Design review: a minibinder against a carboxymuconolactone decarboxylase-like protein

The binder covers a mostly helical surface of its target, a bacterial carboxymuconolactone decarboxylase-like domain-containing protein, where nonpolar side chains lie among polar groups and several aspartates. All structures and outcomes here are computed, so each change in binding is a prediction and not a measurement.

Target sequence: MTLLDVFRAHPATYRPLLDYHEAVMRGPSAFTVAERELMAAYVSGLNACGYCLGVHRVTAERFGVDRDLLDGLLTDLDHARGVDDRMRAVLRYVGQLTVAPAALTRDDAVAVLEAGWGEDALHDAASVCGLFNLMNRIVDGMGVTADDDYLDISGRRLAEGGYAALKELL

Starting design, an 81-residue minibinder: MKLFNFEGKSVEEMVRQMEEKFDEVIEELEEMGKDSKEVKIMRQRFKILKEAIPRLTPEQSKAYLEHFARRLEKVVSRILN

In silico complex, binder last:
Amino acid sequence: MTLLDVFRAHPATYRPLLDYHEAVMRGPSAFTVAERELMAAYVSGLNACGYCLGVHRVTAERFGVDRDLLDGLLTDLDHARGVDDRMRAVLRYVGQLTVAPAALTRDDAVAVLEAGWGEDALHDAASVCGLFNLMNRIVDGMGVTADDDYLDISGRRLAEGGYAALKELL
Amino acid sequence: MKLFNFEGKSVEEMVRQMEEKFDEVIEELEEMGKDSKEVKIMRQRFKILKEAIPRLTPEQSKAYLEHFARRLEKVVSRILN
């Protein structure tokens, strides 16, 4: 079962969700598209969603994210090389929001702002995080899986056409 | 495979057991030539949980720790088979 199979079975649910993906992942933001795709992959890796991690790793790579960077971030955020301290603060924030949202405090948000981000960026990071926590749960709950060839095709498609274009495949 | 005994243990003791076990498991897998990447990612997720524990109730903390321990046991069993 692919994710497109799930979308095709419930188009009234997934057409607006694809538009939401487009707004969050491709619309105006303080984060580049590469940074948002990196956040999506990071969240997905923390949640052990192999499908979402695989797709968004490929998509992030197509936007220039180094293949080894994501593995470093997922295994040791504090010491990973190839990410600046501003983006590290964002990943720390989305990690906390993913793993233990009930423990999130104002100090966690302040840390992102003090790293040099604005409040709109904080909102955008939370939006990417929430979206991929939602998607990780749908994917895993529906038993969506794919081999590496499909993950590569799907990630390239997202890089080239974005999310709203997937509605044409429904 | 059972890696933890949490019966009657405080949150602090459960955290200590988890911390020690991640490093032991990673070292053992690497000595056996097995892929340790998935366990290293779980260690990162655990580090995030550990930082959150002071802000959680003991009941919340124990639920998270028990769930996490069972997930680690399943992952290790899969890698070793």

The starting design engages mainly through helix 2. Binder I41 rests against target L74, binder Q44 hydrogen-bonds to target Y42, and binder R45 and I48 both cover target L46 and V99. Binder K37, K47 and R55 form salt bridges with target D71, D78 and D108, respectively. Each variant is compared with the current lead, initially the starting design, and all edits are to the binder.

1. R45->H leaves predicted binding about the same. Like arginine, histidine at this helix 2 position lies against target L46 and V99 and hydrogen-bonds to the L46 backbone. It loses the hydrogen bond to target N47, which suggests that this bond contributes little. The starting design remains the current lead.

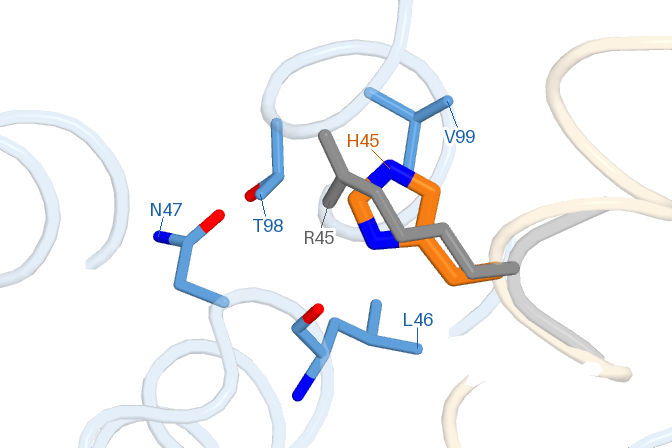
R45->H, with the old side chain in gray, the new one in orange, and target L46, N47, T98 and V99 in blue. Here and below, any dashes link polar atoms that lie close in one sampled model; the text counts only contacts that most of the models share.

2. R45->Q is predicted to diminish binding sharply. The variant cannot be placed reliably on the target, so there are no new contacts to compare. Possibly glutamine's polar amide covers target L46 and V99 less well than a ring or arginine's longer chain. R45 stays.

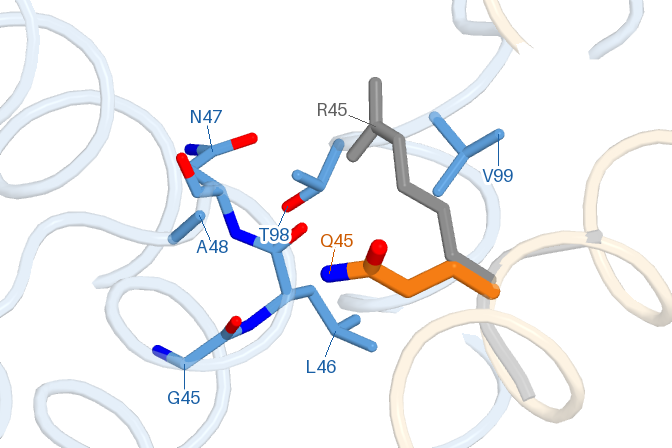
R45->Q, overlaid on the earlier design's pose, near target G45, L46, N47 and V99.

3. Q44->V comes out behind in the prediction. Glutamine reaches from helix 2 to hydrogen-bond with target Y42 and lie against target L74 and T75, whereas valine retains only the T75 contact. A short, branched side chain with no polar group seems to lack both the reach and the chemistry for this site, and Q44 is kept.

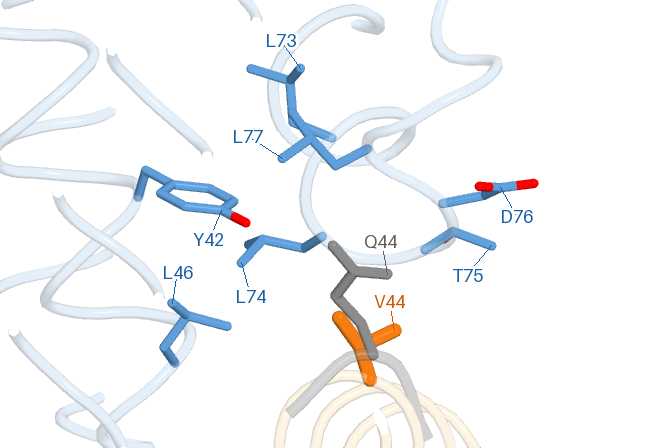
Q44->V among target Y42, L46 and L73 through L77.

4. I48->Q gives a much poorer predicted binder and is dropped. Isoleucine, on helix 2, sits against target L46, G95, Q96 and V99, while the glutamine variant has no dependable modelled position. A likely reason is the cost of taking an amide out of water and placing it on a largely nonpolar patch.

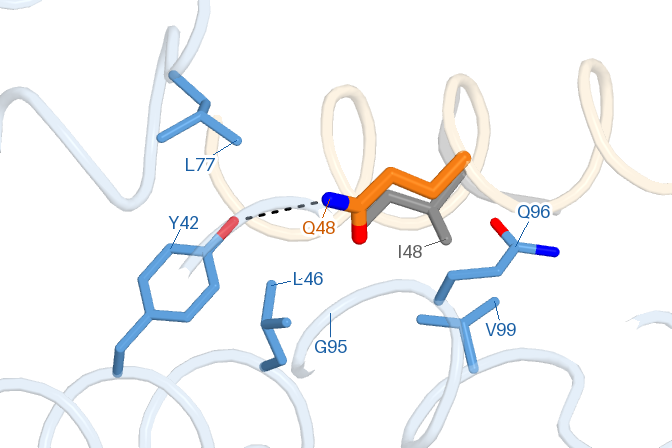
I48->Q with target L46, G95, Q96 and V99.

5. With I48->L, predicted affinity decreases. Leucine still meets target G95, Q96 and V99, and its backbone gains a hydrogen bond to Q96, but it loses contact with target L46. Since the side chains are equal in size and similarly hydrophobic, the branching of isoleucine probably fits better. I48 is retained.

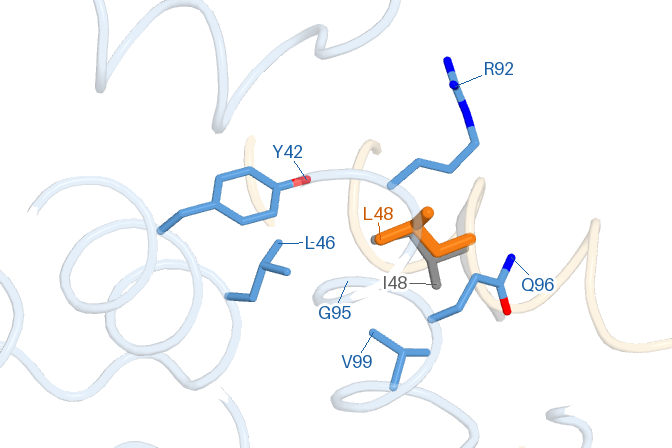
I48->L beside target L46, R92, G95, Q96 and V99.

6. I48->T is expected to reduce affinity greatly. No trustworthy arrangement of the complex emerges. Threonine branches at the same carbon as isoleucine but is smaller and carries a hydroxyl, so branching without nonpolar bulk appears insufficient against target L46 and V99. The current lead is unchanged.

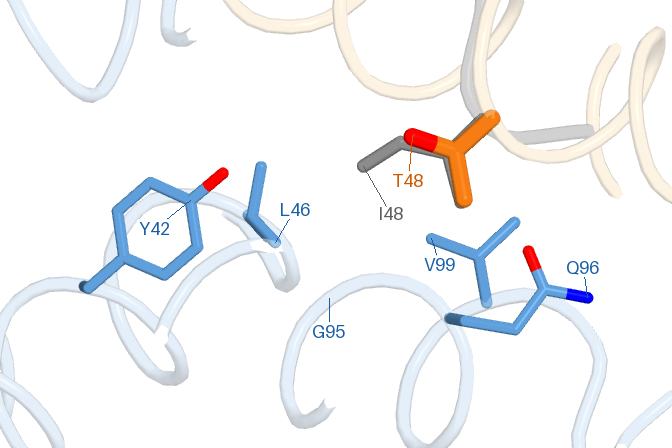
I48->T facing target Y42, L46, G95, Q96 and V99.

7. A52->S makes no appreciable difference in the prediction. Alanine, late in helix 2, only grazes target Q96, A100 and A103, and serine is similarly marginal against A100 and A103. The position seems too peripheral for an added hydroxyl to matter, and A52 stays.

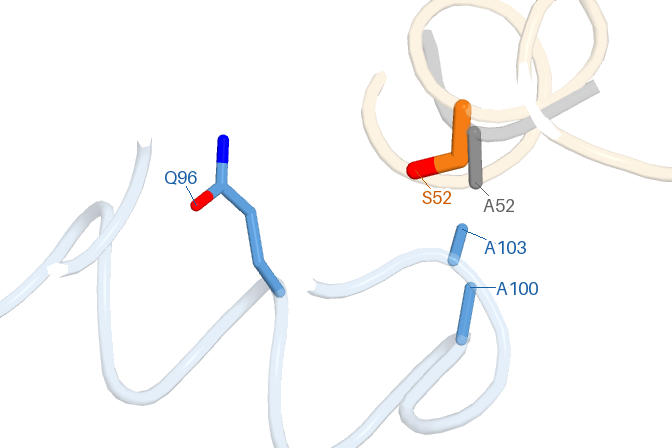
A52->S near target Q96, A100 and A103.

8. R45->F is predicted to boost binding. Phenylalanine keeps the contacts with target L46 and V99 while giving up arginine's hydrogen bonds to target N47 and the L46 backbone. Covering these nonpolar side chains with an uncharged ring is apparently worth more than the lost bonds. This variant becomes the current lead.

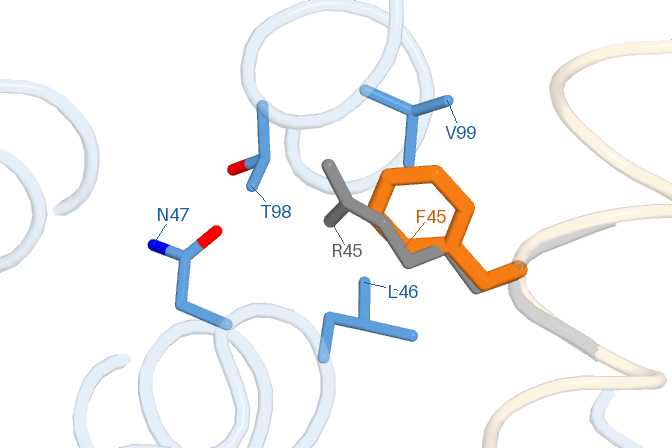
R45->F with target L46, N47, T98 and V99.

9. Q44->F yields a poorer predicted binder. The ring spreads across target Y42, L46 and L74 through L77, but cannot make glutamine's hydrogen bonds to target Y42 and the L73 backbone. Elsewhere, binder L49 and Y64 gain contacts, while binder K40, K47 and I48 lose theirs with target T75, D78 and L46, respectively. The bulk may shift the binder without making up for the polar bonds, and the edit is set aside.

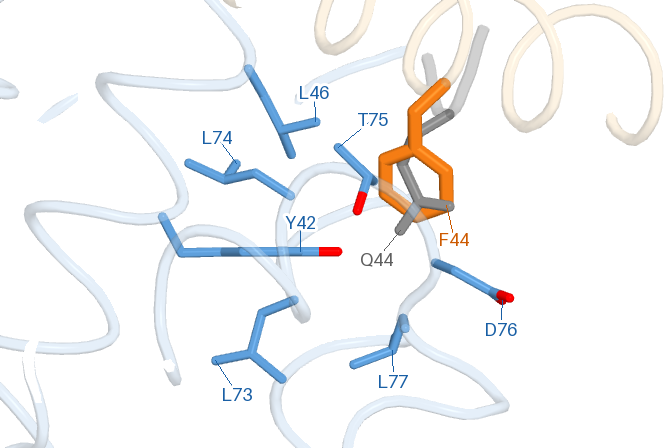
Q44->F alongside target Y42, L46 and L73 through L77.

10. M42->Q comes out far ahead in the prediction. Methionine has no persistent contact with the target, whereas glutamine hydrogen-bonds to the backbone of target G45 and L46. Binder I41 also gains contact with target L46, and binder Q44 adds a bond to the target L74 backbone. The new amide plausibly anchors helix 2, outweighing any repulsion from binder E51 now lying near target D78. The current lead now carries Q42 and F45.

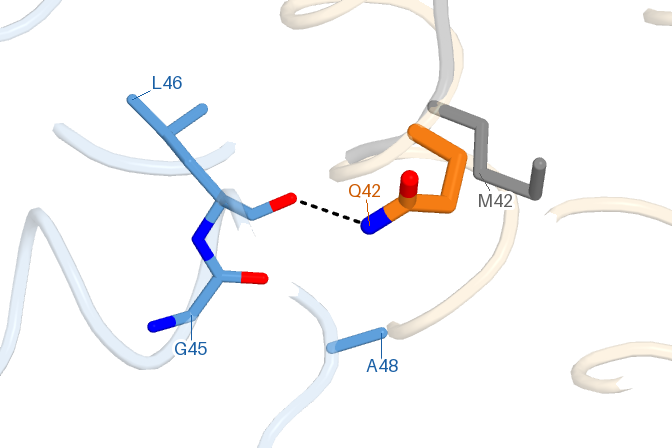
M42->Q next to target G45, L46 and A48.

11. I41->S is expected to reduce affinity. Isoleucine spans target L46 and L74, while serine keeps L74 and exchanges L46 for a hydrogen bond to the target G45 backbone. Binder Q44 also loses its bonds to the backbone of target L73 and L74. A larger side chain may help seat this part of helix 2, and I41 is kept.

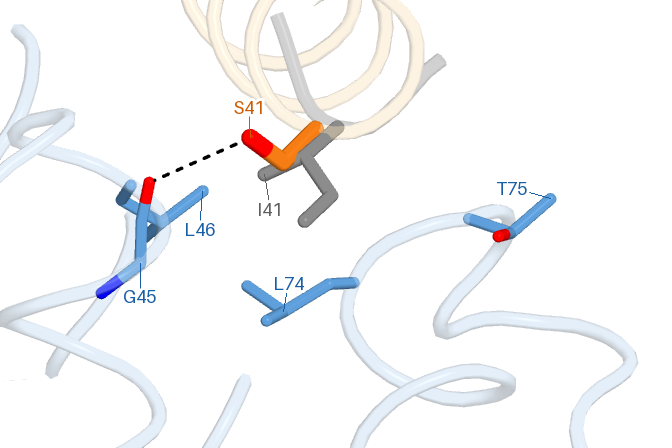
I41->S with target G45, L46, L74 and T75.

12. After E38->N, predicted affinity is essentially unchanged. Glutamate on helix 2 only brushes target A48, and asparagine makes no lasting contact. Binder Q42 loses its bond to the target G45 backbone at no evident cost. The edit is not carried forward.

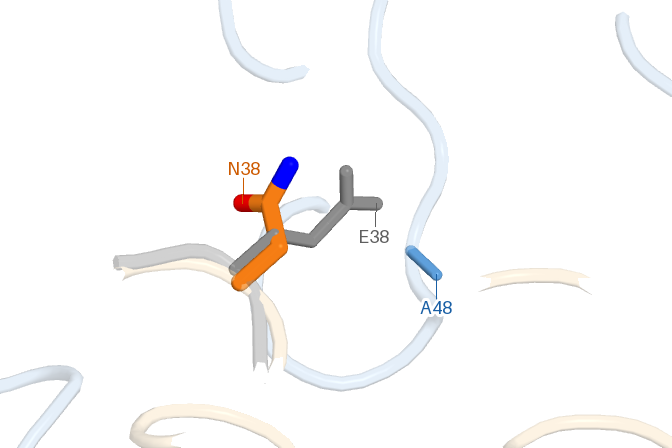
E38->N and target A48.

13. Q44->N comes out behind in the prediction. In the current lead, glutamine hydrogen-bonds to target Y42 and to the backbone of target L73, L74, D76 and L77. Asparagine, a methylene shorter, keeps only the L74 bond and lies against just L74 and T75, while binder I41 loses target L46. The same amide apparently falls short on a shorter stalk, and Q44 stays.

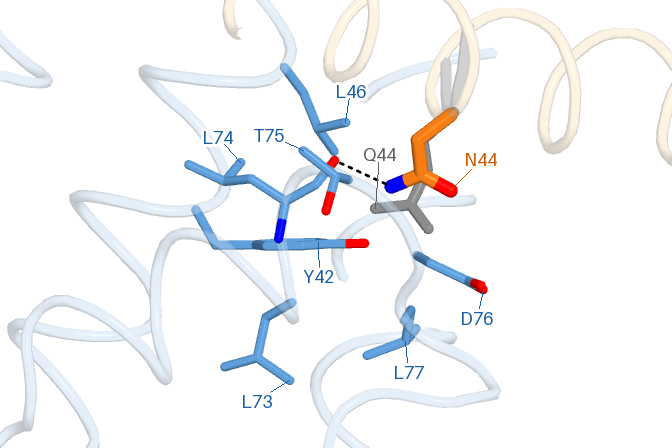
Q44->N among target Y42, L46 and L73 through L77.

14. D23->P/F45->H/F68->A gives a better predicted binder. Histidine keeps the contact with target V99 and replaces phenylalanine's packing against target L46 with a hydrogen bond to its backbone. Binder I41 gains target G45, while binder Q42 and R71 lose their bonds to the target L46 backbone. Binder positions 23 (helix 1) and 68 (helix 3) have no sustained target contact before or after, so any effect of theirs is presumably indirect. The gain cannot be assigned to a single edit, and all three enter the current lead.

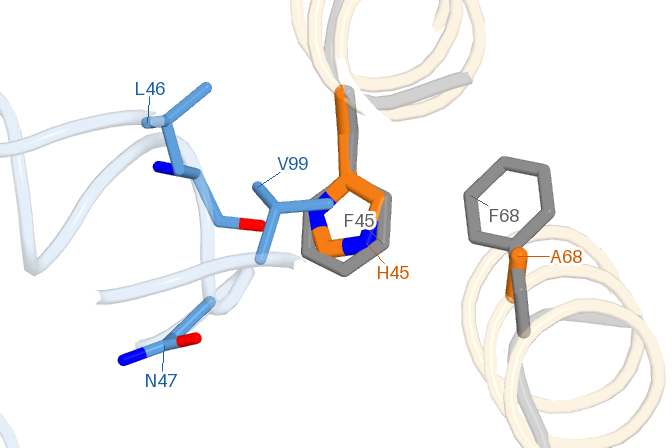
F45->H/F68->A with target L46, N47 and V99.

15. L49->Y is predicted to diminish binding. Leucine on helix 2 only skims target V99, whereas tyrosine settles against V99 and A100, and binder H45, R55 and R71 pick up contacts too. However, binder Q42 and H45 lose their bonds to the backbone of target G45 and L46, and binder I41 leaves G45. The larger ring may displace the helix from these anchors, and L49 is retained.

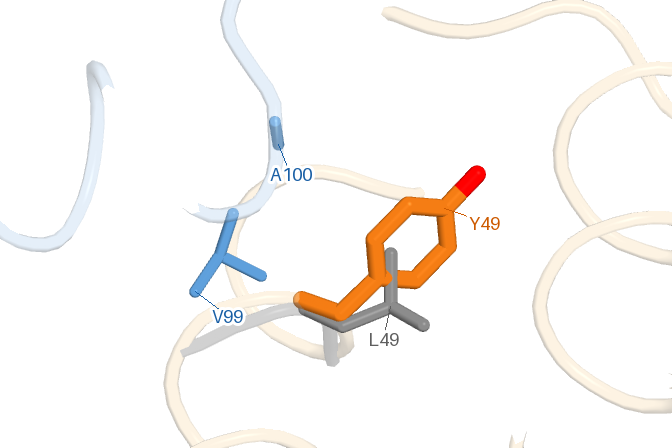
L49->Y beside target V99 and A100.

16. Q44->N, now made on the current lead containing H45, comes out about level in the prediction. Asparagine gives up glutamine's backbone bonds to target L73 and L77 and its packing against D76 and L77, and binder I41 again loses target L46. Unlike in variant 13, it keeps the hydrogen bond to target Y42 along with that to the L74 backbone. Reaching Y42 may be why the shorter amide is tolerated here. Q44 remains.

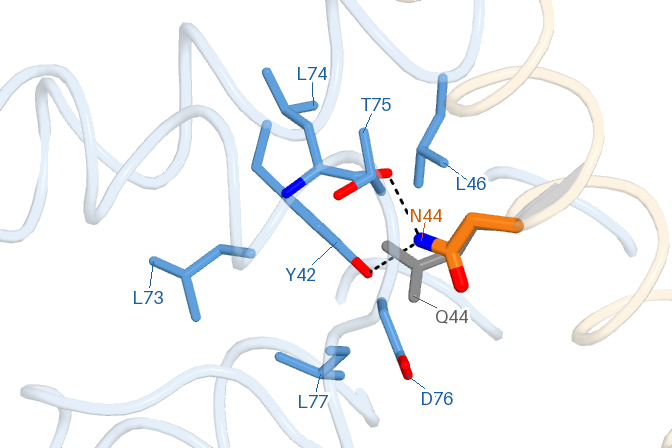
Q44->N with target Y42, L46 and L73 through L77.

17. With R71->L, predicted affinity increases. Leucine on helix 3 lies against target N47 and A48, as arginine does. Nearby, binder K74 gains a salt bridge with target D140 and a hydrogen bond to the target A48 backbone, while on helix 2 Q44 picks up target L46 as I41 loses it. Removing a long, positively charged neighbour may let the lysine settle onto the target. This variant becomes the current lead.

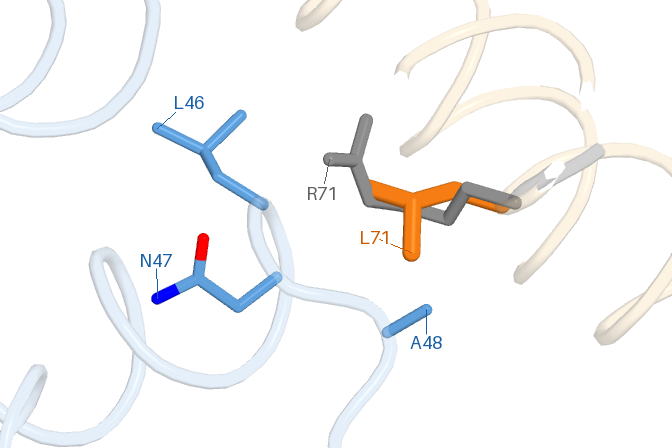
R71->L near target L46, N47 and A48.

18. I41->Q has little effect on predicted binding. Glutamine keeps isoleucine's contact with target L74 but not with target G45. Binder K47 gains a salt bridge with target D76, while binder K40 and Q44 lose target T75 and Q44 loses its bond to the target L73 backbone. These changes may offset each other, and the contrast with serine hints that size matters more than hydrophobicity here. I41 stays.

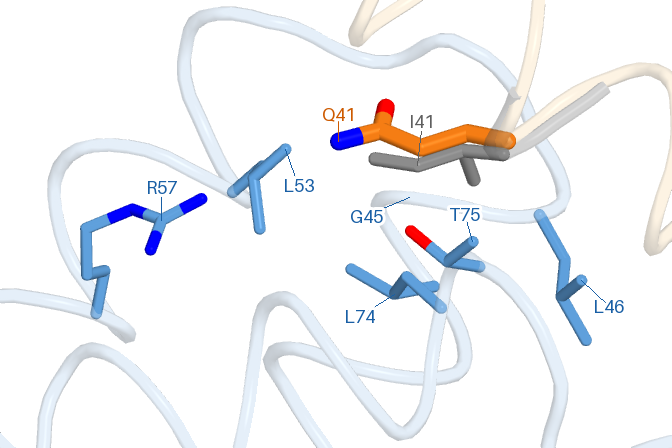
I41->Q among target G45, L46, L53, R57, L74 and T75.

The best design overall is variant 17, which differs from the start by D23->P/M42->Q/R45->H/F68->A/R71->L. It is a far better predicted binder than the starting design, and its interface is modelled with confidence.

Final sequence: MKLFNFEGKSVEEMVRQMEEKFPEVIEELEEMGKDSKEVKIQRQHFKILKEAIPRLTPEQSKAYLEHAARLLEKVVSRILN

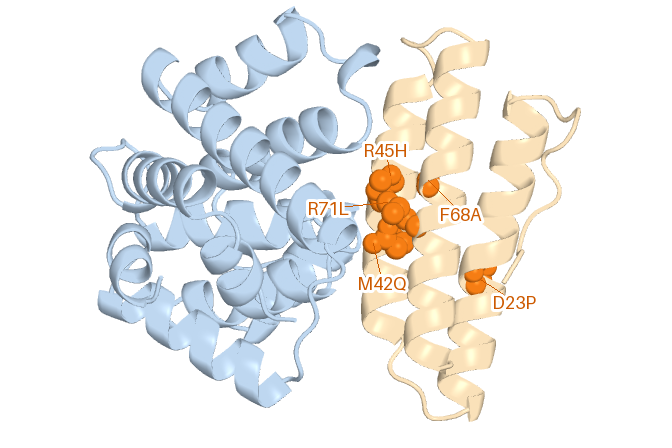
The whole final complex, with the target in pale blue, the binder in pale orange and the side chains that differ from the start as orange spheres.

The predictions favor a binder whose helix 2 covers target L46 and V99 while hydrogen-bonding to the surrounding backbone. At binder position 48 they favor isoleucine, with even leucine falling behind. At 42 they favor glutamine, which reaches the backbone around target G45 and gives the largest predicted gain from a single edit. Position 44 is best served by an amide that reaches target Y42, and glutamine does so more dependably than asparagine. A ring suits position 45: phenylalanine improves on arginine, while histidine matches arginine on its own and comes out ahead of phenylalanine in combination with other edits. Position 41 accepts isoleucine or glutamine against target L74.

Around this core, the predictions favor leucine over arginine at binder position 71, with binder K74 paired to target D140. The salt bridges from binder K37, K47 and R55 are present in the best design, though no variant tests them directly. The modelled results argue most strongly against polar residues at 48 and glutamine at 45, and also against valine or phenylalanine at 44, serine at 41 and tyrosine at 49. Extra contact from a bulky ring at 44 or 49 does not appear to repay the hydrogen bonds lost with it.